Engineer: This site on YceD, the large ribosomal RNA subunit accumulation protein from an unclassified betaproteobacterium, sets greasy side chains beside many acidic ones. A binder has to cover the first without burying the second unpaired.

The target is: MSEQVVSDPLKFARGRQSLEGNLPVASMGRLKDGLASEAGIIEYRLSGYLNEEGEPCLRCQVSGALEMICQRCLEPMNYALHVDSVLLLTTDEKLLQDDDPDAPDRILAQQDLPVADLVEEEILLVLPMAPHHPVGECKASAGLSETGKLHPFAALARLKSDKE

The starting minibinder, 83 residues long, is: GEKERRDLRERYFLIRLARKVEKNPDFFEEGGLSKEEQSRFVKKFRELAEDYIKSGRYSRRAFLREFQEEFLEELRRRKEESQ

The two are predicted to dock like this:
Amino acid sequence: MSEQVVSDPLKFARGRQSLEGNLPVASMGRLKDGLASEAGIIEYRLSGYLNEEGEPCLRCQVSGALEMICQRCLEPMNYALHVDSVLLLTTDEKLLQDDDPDAPDRILAQQDLPVADLVEEEILLVLPMAPHHPVGECKASAGLSETGKLHPFAALARLKSDKE
Amino acid sequence: GEKERRDLRERYFLIRLARKVEKNPDFFEEGGLSKEEQSRFVKKFRELAEDYIKSGRYSRRAFLREFQEEFLEELRRRKEESQ
């Protein structure tokens, strides 16, 4: 399960193949900076297909929950994880650098695509940089912020403020 | 080799991350920023990501920490300019 590989992504897409599995949150090392806990398991499904224009695509679906650290109050928060992304497979590296904001997301059709790495990347791309509780649900002092705004860099800002 | 393939994946992951930031100006969640100000931070985010790729520093943790420091410095500059 955790070591699934798509050996030939273009063939996977053209053959309309799919695979599914789950990943322990603890196995996703690039997420850990924002997590209050590494407990839990997420579920995923990876599907290949050709779009209406005949282009090879991967659909990556992820679901689960993460326990993250609220950047407003620094207490744990539950984050419901839902990813449903479409990636256009390409062999042309120039297309990976396309600046057009309306262009689709592309990934390189590399042989031996590690599924766990792809899933973790898609999770990282949807996670907020400064997660926070819904308004009014933070513990202590959330409503007493001088600006009432989120403090996405609260730990760093406090350290810099206190040094003077 | 395997190192070259890993480096290639990390390079394009950072490029995709920069594009997501460009598409979503609320990414910084600093609600008082104008669209022009947010665009400037998005550009800075992208430039830092490219520097990390060029230097071979493929750590999301280190990248975000350095960006947070630059973001705070820019906010201080804005306060000085508005005074």

Analyst: Every structure and outcome here is expected from a prediction model, and real binding may differ. The starting design is the first reference, and each candidate is compared with the best so far.

Engineer: What about R61Y with F71M, in helix 3? Arg61 forms a salt bridge with target Asp33, and Phe71 rests on target Phe153.

Analyst: Predicted binding is about the same, so the reference stays. Tyr61 still lies against Asp33 without the charge, and Met71 has no steady partner. Neither original contact seems essential here.

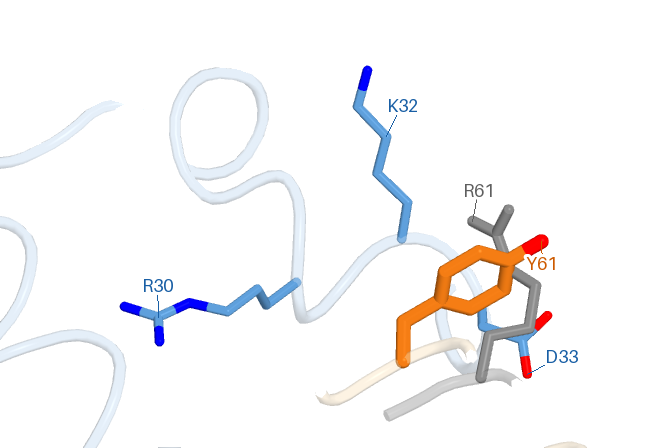
R61Y beside target Arg30, Lys32 and Asp33, with the old side chain gray, the new one orange and target residues blue. The close-ups each come from a single predicted structure, whose polar contacts are dashed; the text goes by what most predictions agree on, which may be fewer bonds.

Engineer: And L17F with E73K? Leu17, in helix 1, touches target Leu125, while Glu73 has no lasting contact.

Analyst: There is no real change in predicted binding, and neither is kept. Phe17 meets the same leucine, so its extra bulk apparently adds little. Lys73 finds no partner.

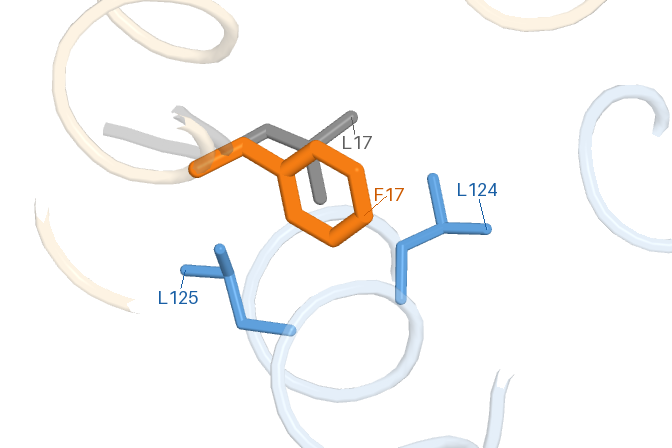
L17F near target Leu124 and Leu125.

Engineer: R5N, L8F and R16Y all sit in helix 1. Arg5 grazes target Gln110, Leu8 meets Leu108, and Arg16 pairs with Asp105 and Glu122 while lying against Ile107 and Leu125.

Analyst: This candidate is predicted to bind more weakly and is dropped. It cannot be placed reliably on the target. Losing two salt bridges at position 16 is a plausible cause, though the other mutations may contribute.

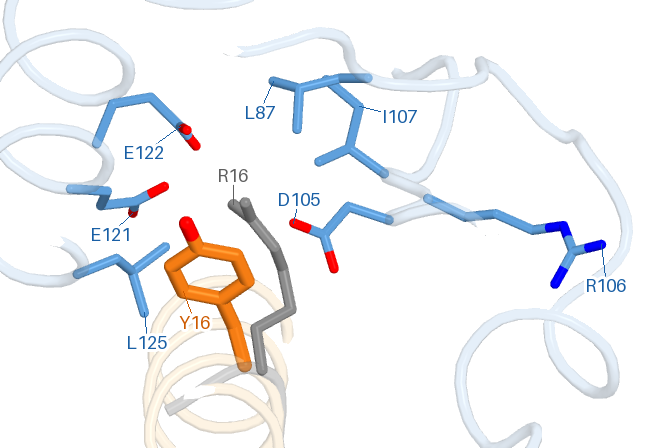
R16Y, laid onto the earlier pose, near target Asp105, Ile107, Glu122 and Leu125.

Engineer: How about F13V with E69H? Phe13 covers target Glu121, Leu124 and Leu125, and Glu69 just brushes Leu156 and Lys160.

Analyst: The reference holds, with predicted binding essentially level. Val13 reaches only Glu121, and His69 nothing steadily. The binder shifts, and its Arg60 gains a hydrogen bond to the target's Leu124 backbone, which may help offset the lost ring.

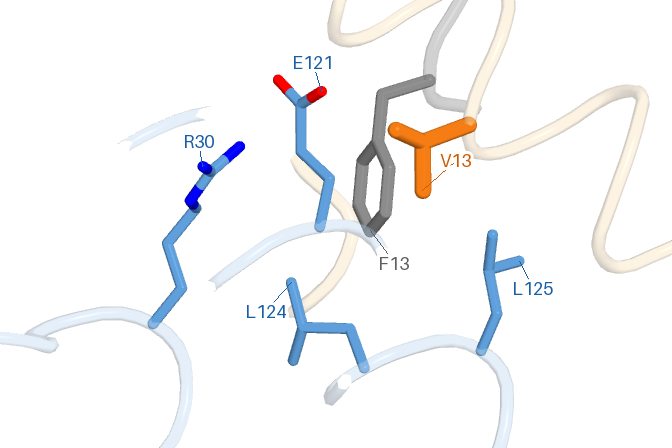
F13V beside target Glu121, Leu124 and Leu125.

Engineer: Take R5I with L17P. Arg5 is at the fringe of target Gln110, and Leu17 sits on Leu125.

Analyst: The pair is predicted to bind more weakly, with no trustworthy pose, and is discarded. Proline lacks the backbone NH a helix needs, so it probably distorts helix 1, although R5I is not tested alone.

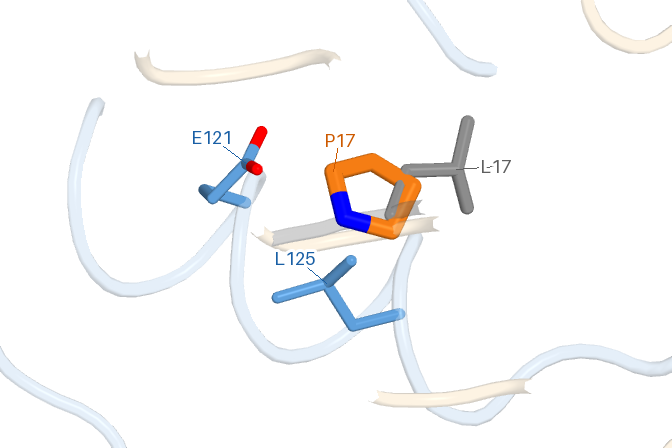
L17P near target Glu121 and Leu125.

Engineer: What about L17K with K79E? Leu17 again starts on target Leu125, and Lys79 has no regular partner.

Analyst: This candidate is predicted to bind far more tightly and becomes the reference. In a shifted pose, Lys17 still touches Leu125 and hydrogen-bonds to the target backbone at Leu124, Leu125 and Leu127. Its amine probably suits the carbonyls exposed where that target helix ends. Glu79 only skims target Phe153, but the credit cannot be divided.

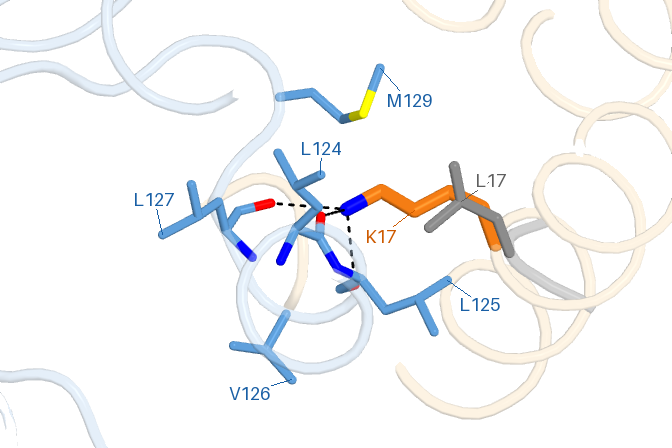
L17K, with the old binder laid onto the new pose, near target Leu124, Leu125 and Leu127.

Engineer: Then K17L, E29F and R60L? Lys17 makes those backbone bonds, and loop residue Glu29 hardly reaches target Tyr79, Pro128 and His132. Arg60, in helix 3, pairs with target Glu121 but lies near the like-charged Arg30.

Analyst: Together they are predicted to bind more tightly, and all three carry forward. The pose moves again, with Leu17 on target Leu125, Phe29 on Met129 and Leu60 against Arg30. New nonpolar contact and relief of repulsion may outweigh the lost polar bonds. Lysine at 17 is evidently dispensable in this setting.

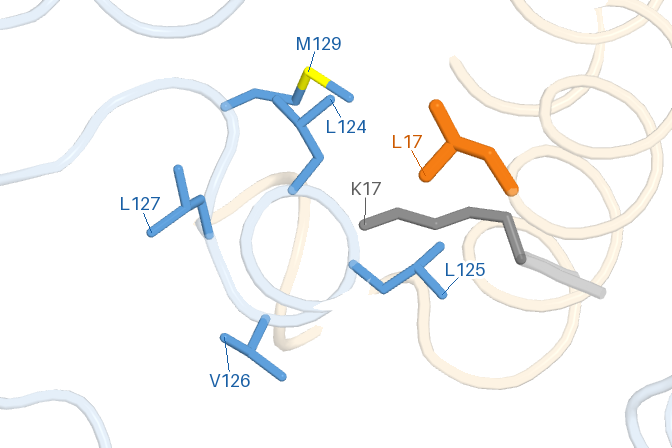
K17L beside target Leu124, Leu125 and Leu127.

Engineer: What do F27I and L64M do? Phe27, in the loop, lies across target Val126, Leu127 and Pro128, and Leu64, in helix 3, meets Leu124.

Analyst: Weaker binding is predicted, so the reference stands. Ile27 only grazes Val126 and Pro128, and Met64 contacts target Met129 instead. A broad ring probably covers that stretch better, though either mutation could be responsible.

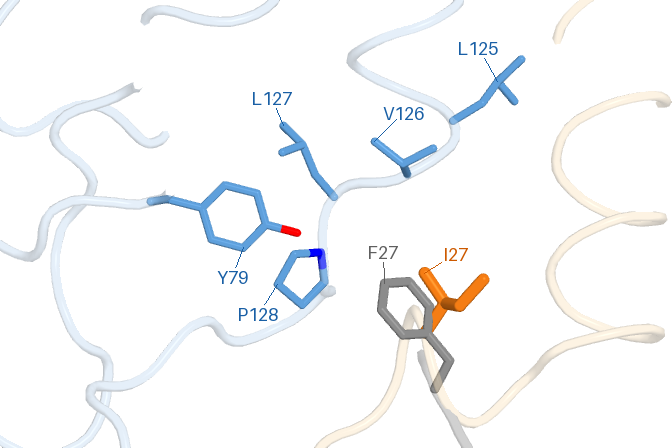
F27I near target Val126, Leu127 and Pro128.

Engineer: And R9L with L64G? Arg9, in helix 1, rests on target Pro114 and pairs with Asp117. Leu64 is still on Leu124.

Analyst: The candidate is predicted to bind much more weakly and is rejected. The binder moves, Leu9 meets target Leu108, and Gly64 scarcely reaches Leu156. The likely costs are a lost salt bridge and lost packing, and glycine may also loosen helix 3.

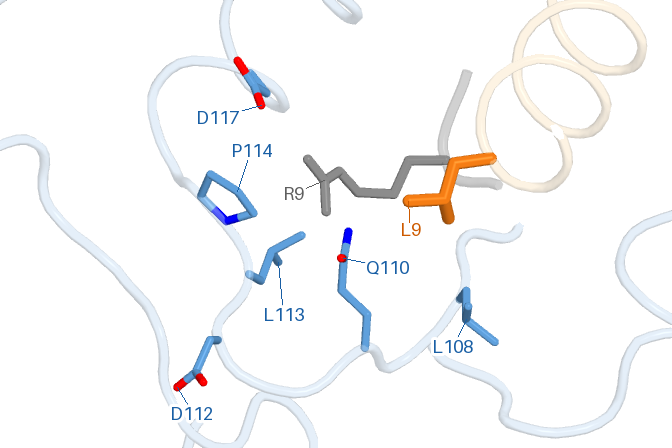
R9L near target Leu108, Pro114 and Asp117.

Engineer: Consider Y12E, R19N and Y58W. In helix 1, Tyr12 hydrogen-bonds to target Glu93 and Gln97 and touches Leu96. Arg19 lies against target Asp99 and bonds to the Asp100 and Ala103 backbone. Tyr58 has no steady contact.

Analyst: These are predicted to bind far more weakly, and none is kept. In an altered pose, Glu12 touches target Leu96 and Ile107 and bonds to the Leu108 backbone, but sits near Glu121, where repulsion is likely. Asn19 bonds to the Leu96 backbone instead of the acidic loop, and Trp58 stays unengaged.

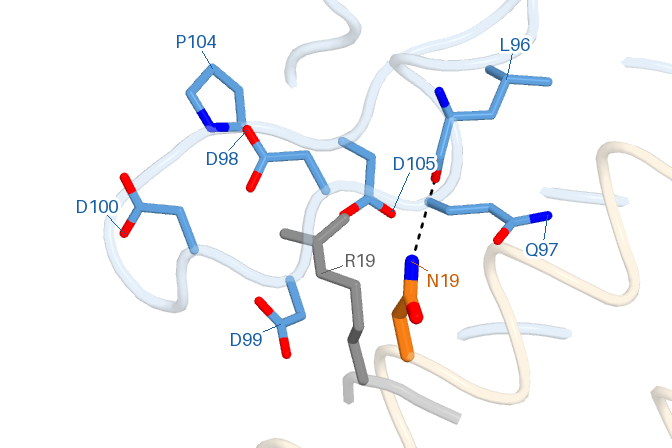
R19N near target Leu96, Asp99 and Asp100.

Engineer: What of Y12V, F28I and Q68L? Tyr12 has those same partners. Loop residue Phe28 lies on target Met129, bonded backbone to backbone. Gln68, in helix 3, also bonds to that backbone and touches target Phe153.

Analyst: Again the prediction is for much weaker binding, leaving the reference in place. The binder shifts, Val12 keeps only Leu96, Ile28 touches Met129 without the backbone bond, and Leu68 just brushes target Leu159. Losing hydrogen bonds at all three positions probably adds up.

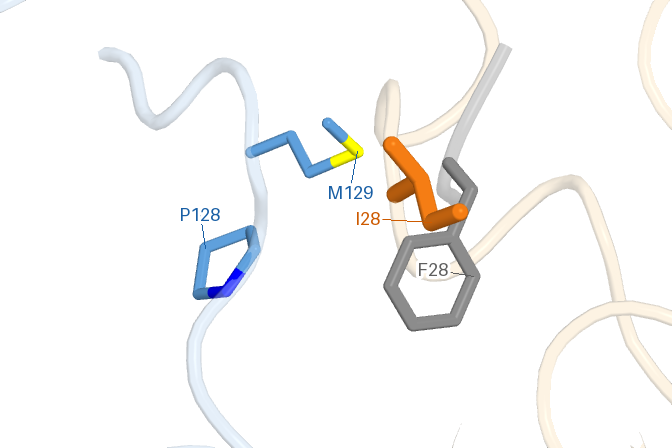
F28I, with the old binder laid onto the new pose, beside target Pro128 and Met129.

Engineer: How about E2F with Y58D? Neither original residue touches the target consistently.

Analyst: This one is predicted to bind more weakly and is set aside. The pose changes, yet neither replacement has a steady partner, so their contacts do not explain the result.

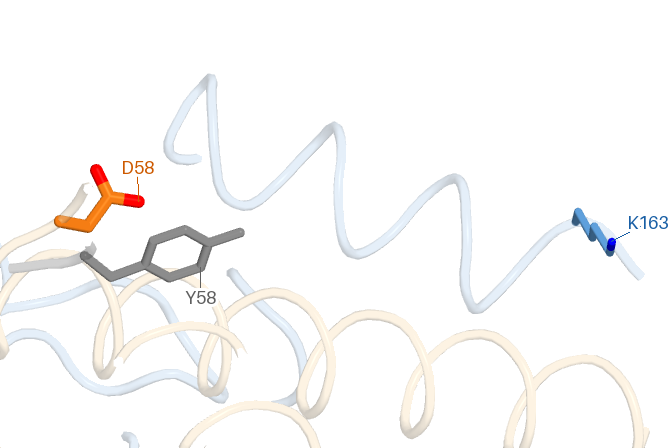
Y58D with target Lys163.

Engineer: And R19V with R46H? Arg19 holds the target's acidic loop, and Arg46, in helix 2, forms a salt bridge with Asp99 there.

Analyst: The pair is predicted to bind more weakly, so both arginines stay. In a shifted pose, Val19 touches Asp99 without hydrogen bonds, and His46 loses contact. That loop probably prefers long, positive hydrogen-bond donors.

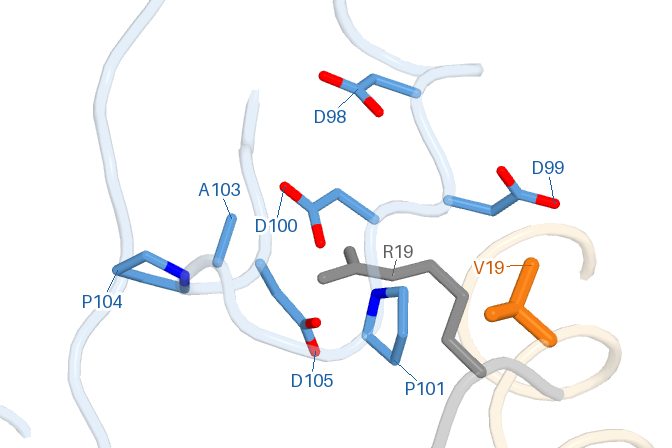
R19V beside target Asp99, Asp100 and Ala103.

Engineer: Take R9F, E30M and L72I. Arg9 engages target Pro114 and Asp117, loop residue Glu30 hydrogen-bonds to target His132, and Leu72, in helix 3, touches target Gln71 and Pro152.

Analyst: Predicted binding is far weaker, and the candidate is dropped. The binder moves, putting Phe9 against target Glu121, Met30 on Pro128, Pro131 and His132, and Ile72 on Pro152, Phe153 and Leu156. That packing apparently cannot replace the polar contacts. Both nonpolar replacements for Arg9 accompany large losses, though neither is tested alone.

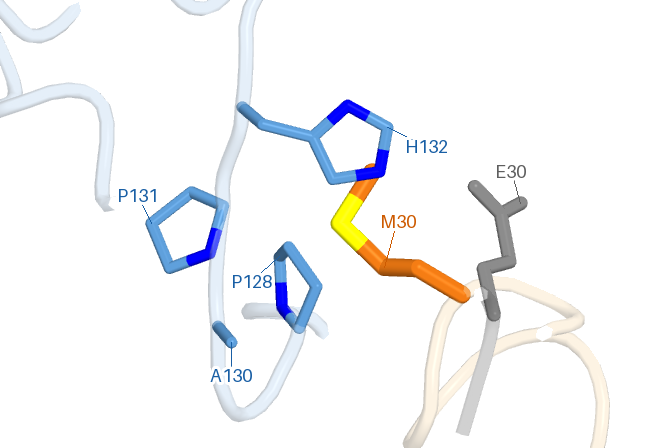
E30M near target Pro128, Pro131 and His132.

Engineer: What about D26K with F28Y, in the loop? Asp26 has no steady partner, and Phe28 has its packing and backbone bond with target Met129.

Analyst: This candidate is predicted to bind more tightly and takes over as the reference. Tyr28 keeps the backbone bond and adds a hydrogen bond to the target's Leu125 backbone, presumably through its hydroxyl. Lys26 makes no steady contact, but its charge may suit the acidic target, so both could contribute.

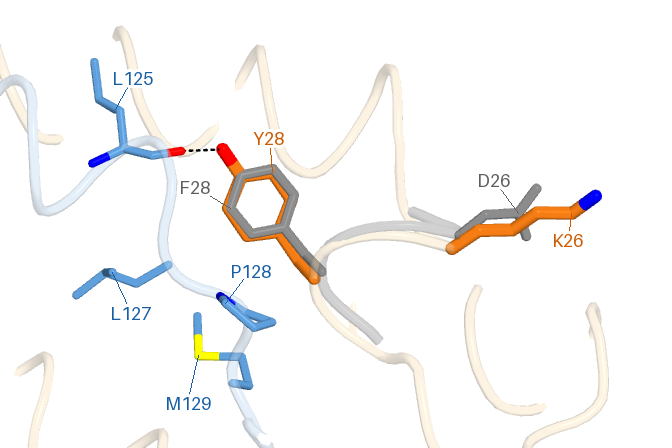
F28Y and D26K near target Leu125, Pro128 and Met129.

Engineer: And Y12N, R19K and K54S? Tyr12 bonds to target Glu93 and lies on Leu96 and Gln97. Arg19 now bonds to the target's Asp98 backbone and touches Asp99. Lys54 has no regular contact.

Analyst: The three are predicted to bind more weakly and are not kept. Asn12 touches Leu96 and bonds to the target backbone there and at Arg106, but loses Glu93 and Gln97. Lys19 retains arginine's contacts and adds target Asp100 and Pro101, while Ser54 stays unengaged. That makes the missing tyrosine the likelier cause.

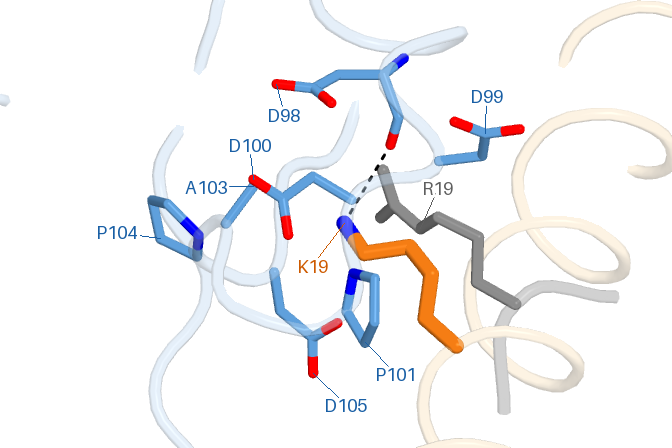
R19K beside target Asp98, Asp99, Asp100 and Pro101.

Engineer: Which design comes out best overall?

Analyst: The one carrying D26K, F28Y, E29F, R60L and K79E. It is predicted to bind far more tightly than the start, with a confidently modelled interface.

Its sequence is: GEKERRDLRERYFLIRLARKVEKNPKFYFEGGLSKEEQSRFVKKFRELAEDYIKSGRYSLRAFLREFQEEFLEELRRREEESQ

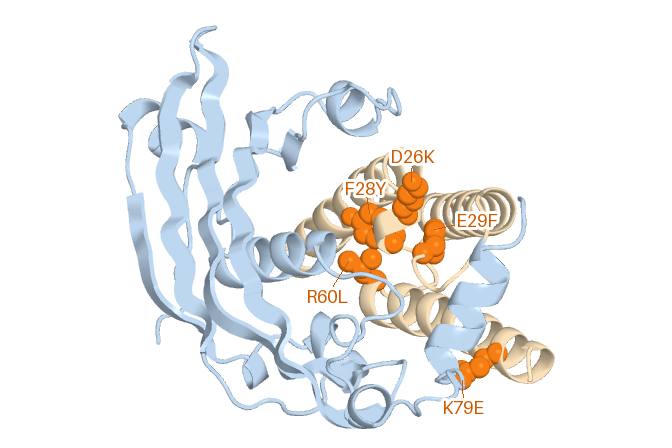
The final complex, with the target pale blue, the binder pale orange and side chains that differ from the start as orange spheres.

Engineer: So what does this target want from a binder?

Analyst: The predictions favor long, positive side chains along helix 1: Arg9 for target Asp117, Arg16 for Asp105 and Glu122, and Arg19 and Lys20 for the acidic loop. Between them, Tyr12 offers both a ring and a hydroxyl to the target surface around Glu93 and Leu96.

Target Leu124 through Met129 takes nonpolar cover from binder Phe13, Leu17, Phe27, Phe29 and Leu64, although 13 and 17 tolerate some variation. The backbone of that stretch also welcomes hydrogen bonds, supplied by binder Tyr28 and Gln68.

Since the mutations come in groups, each position's role remains an inference. Still, the predictions argue against proline in helix 1, glycine at 64, smaller side chains at 12 or 27, and trading the arginines that face acidic residues on the target's Asp99 to Glu122 stretch for uncharged groups.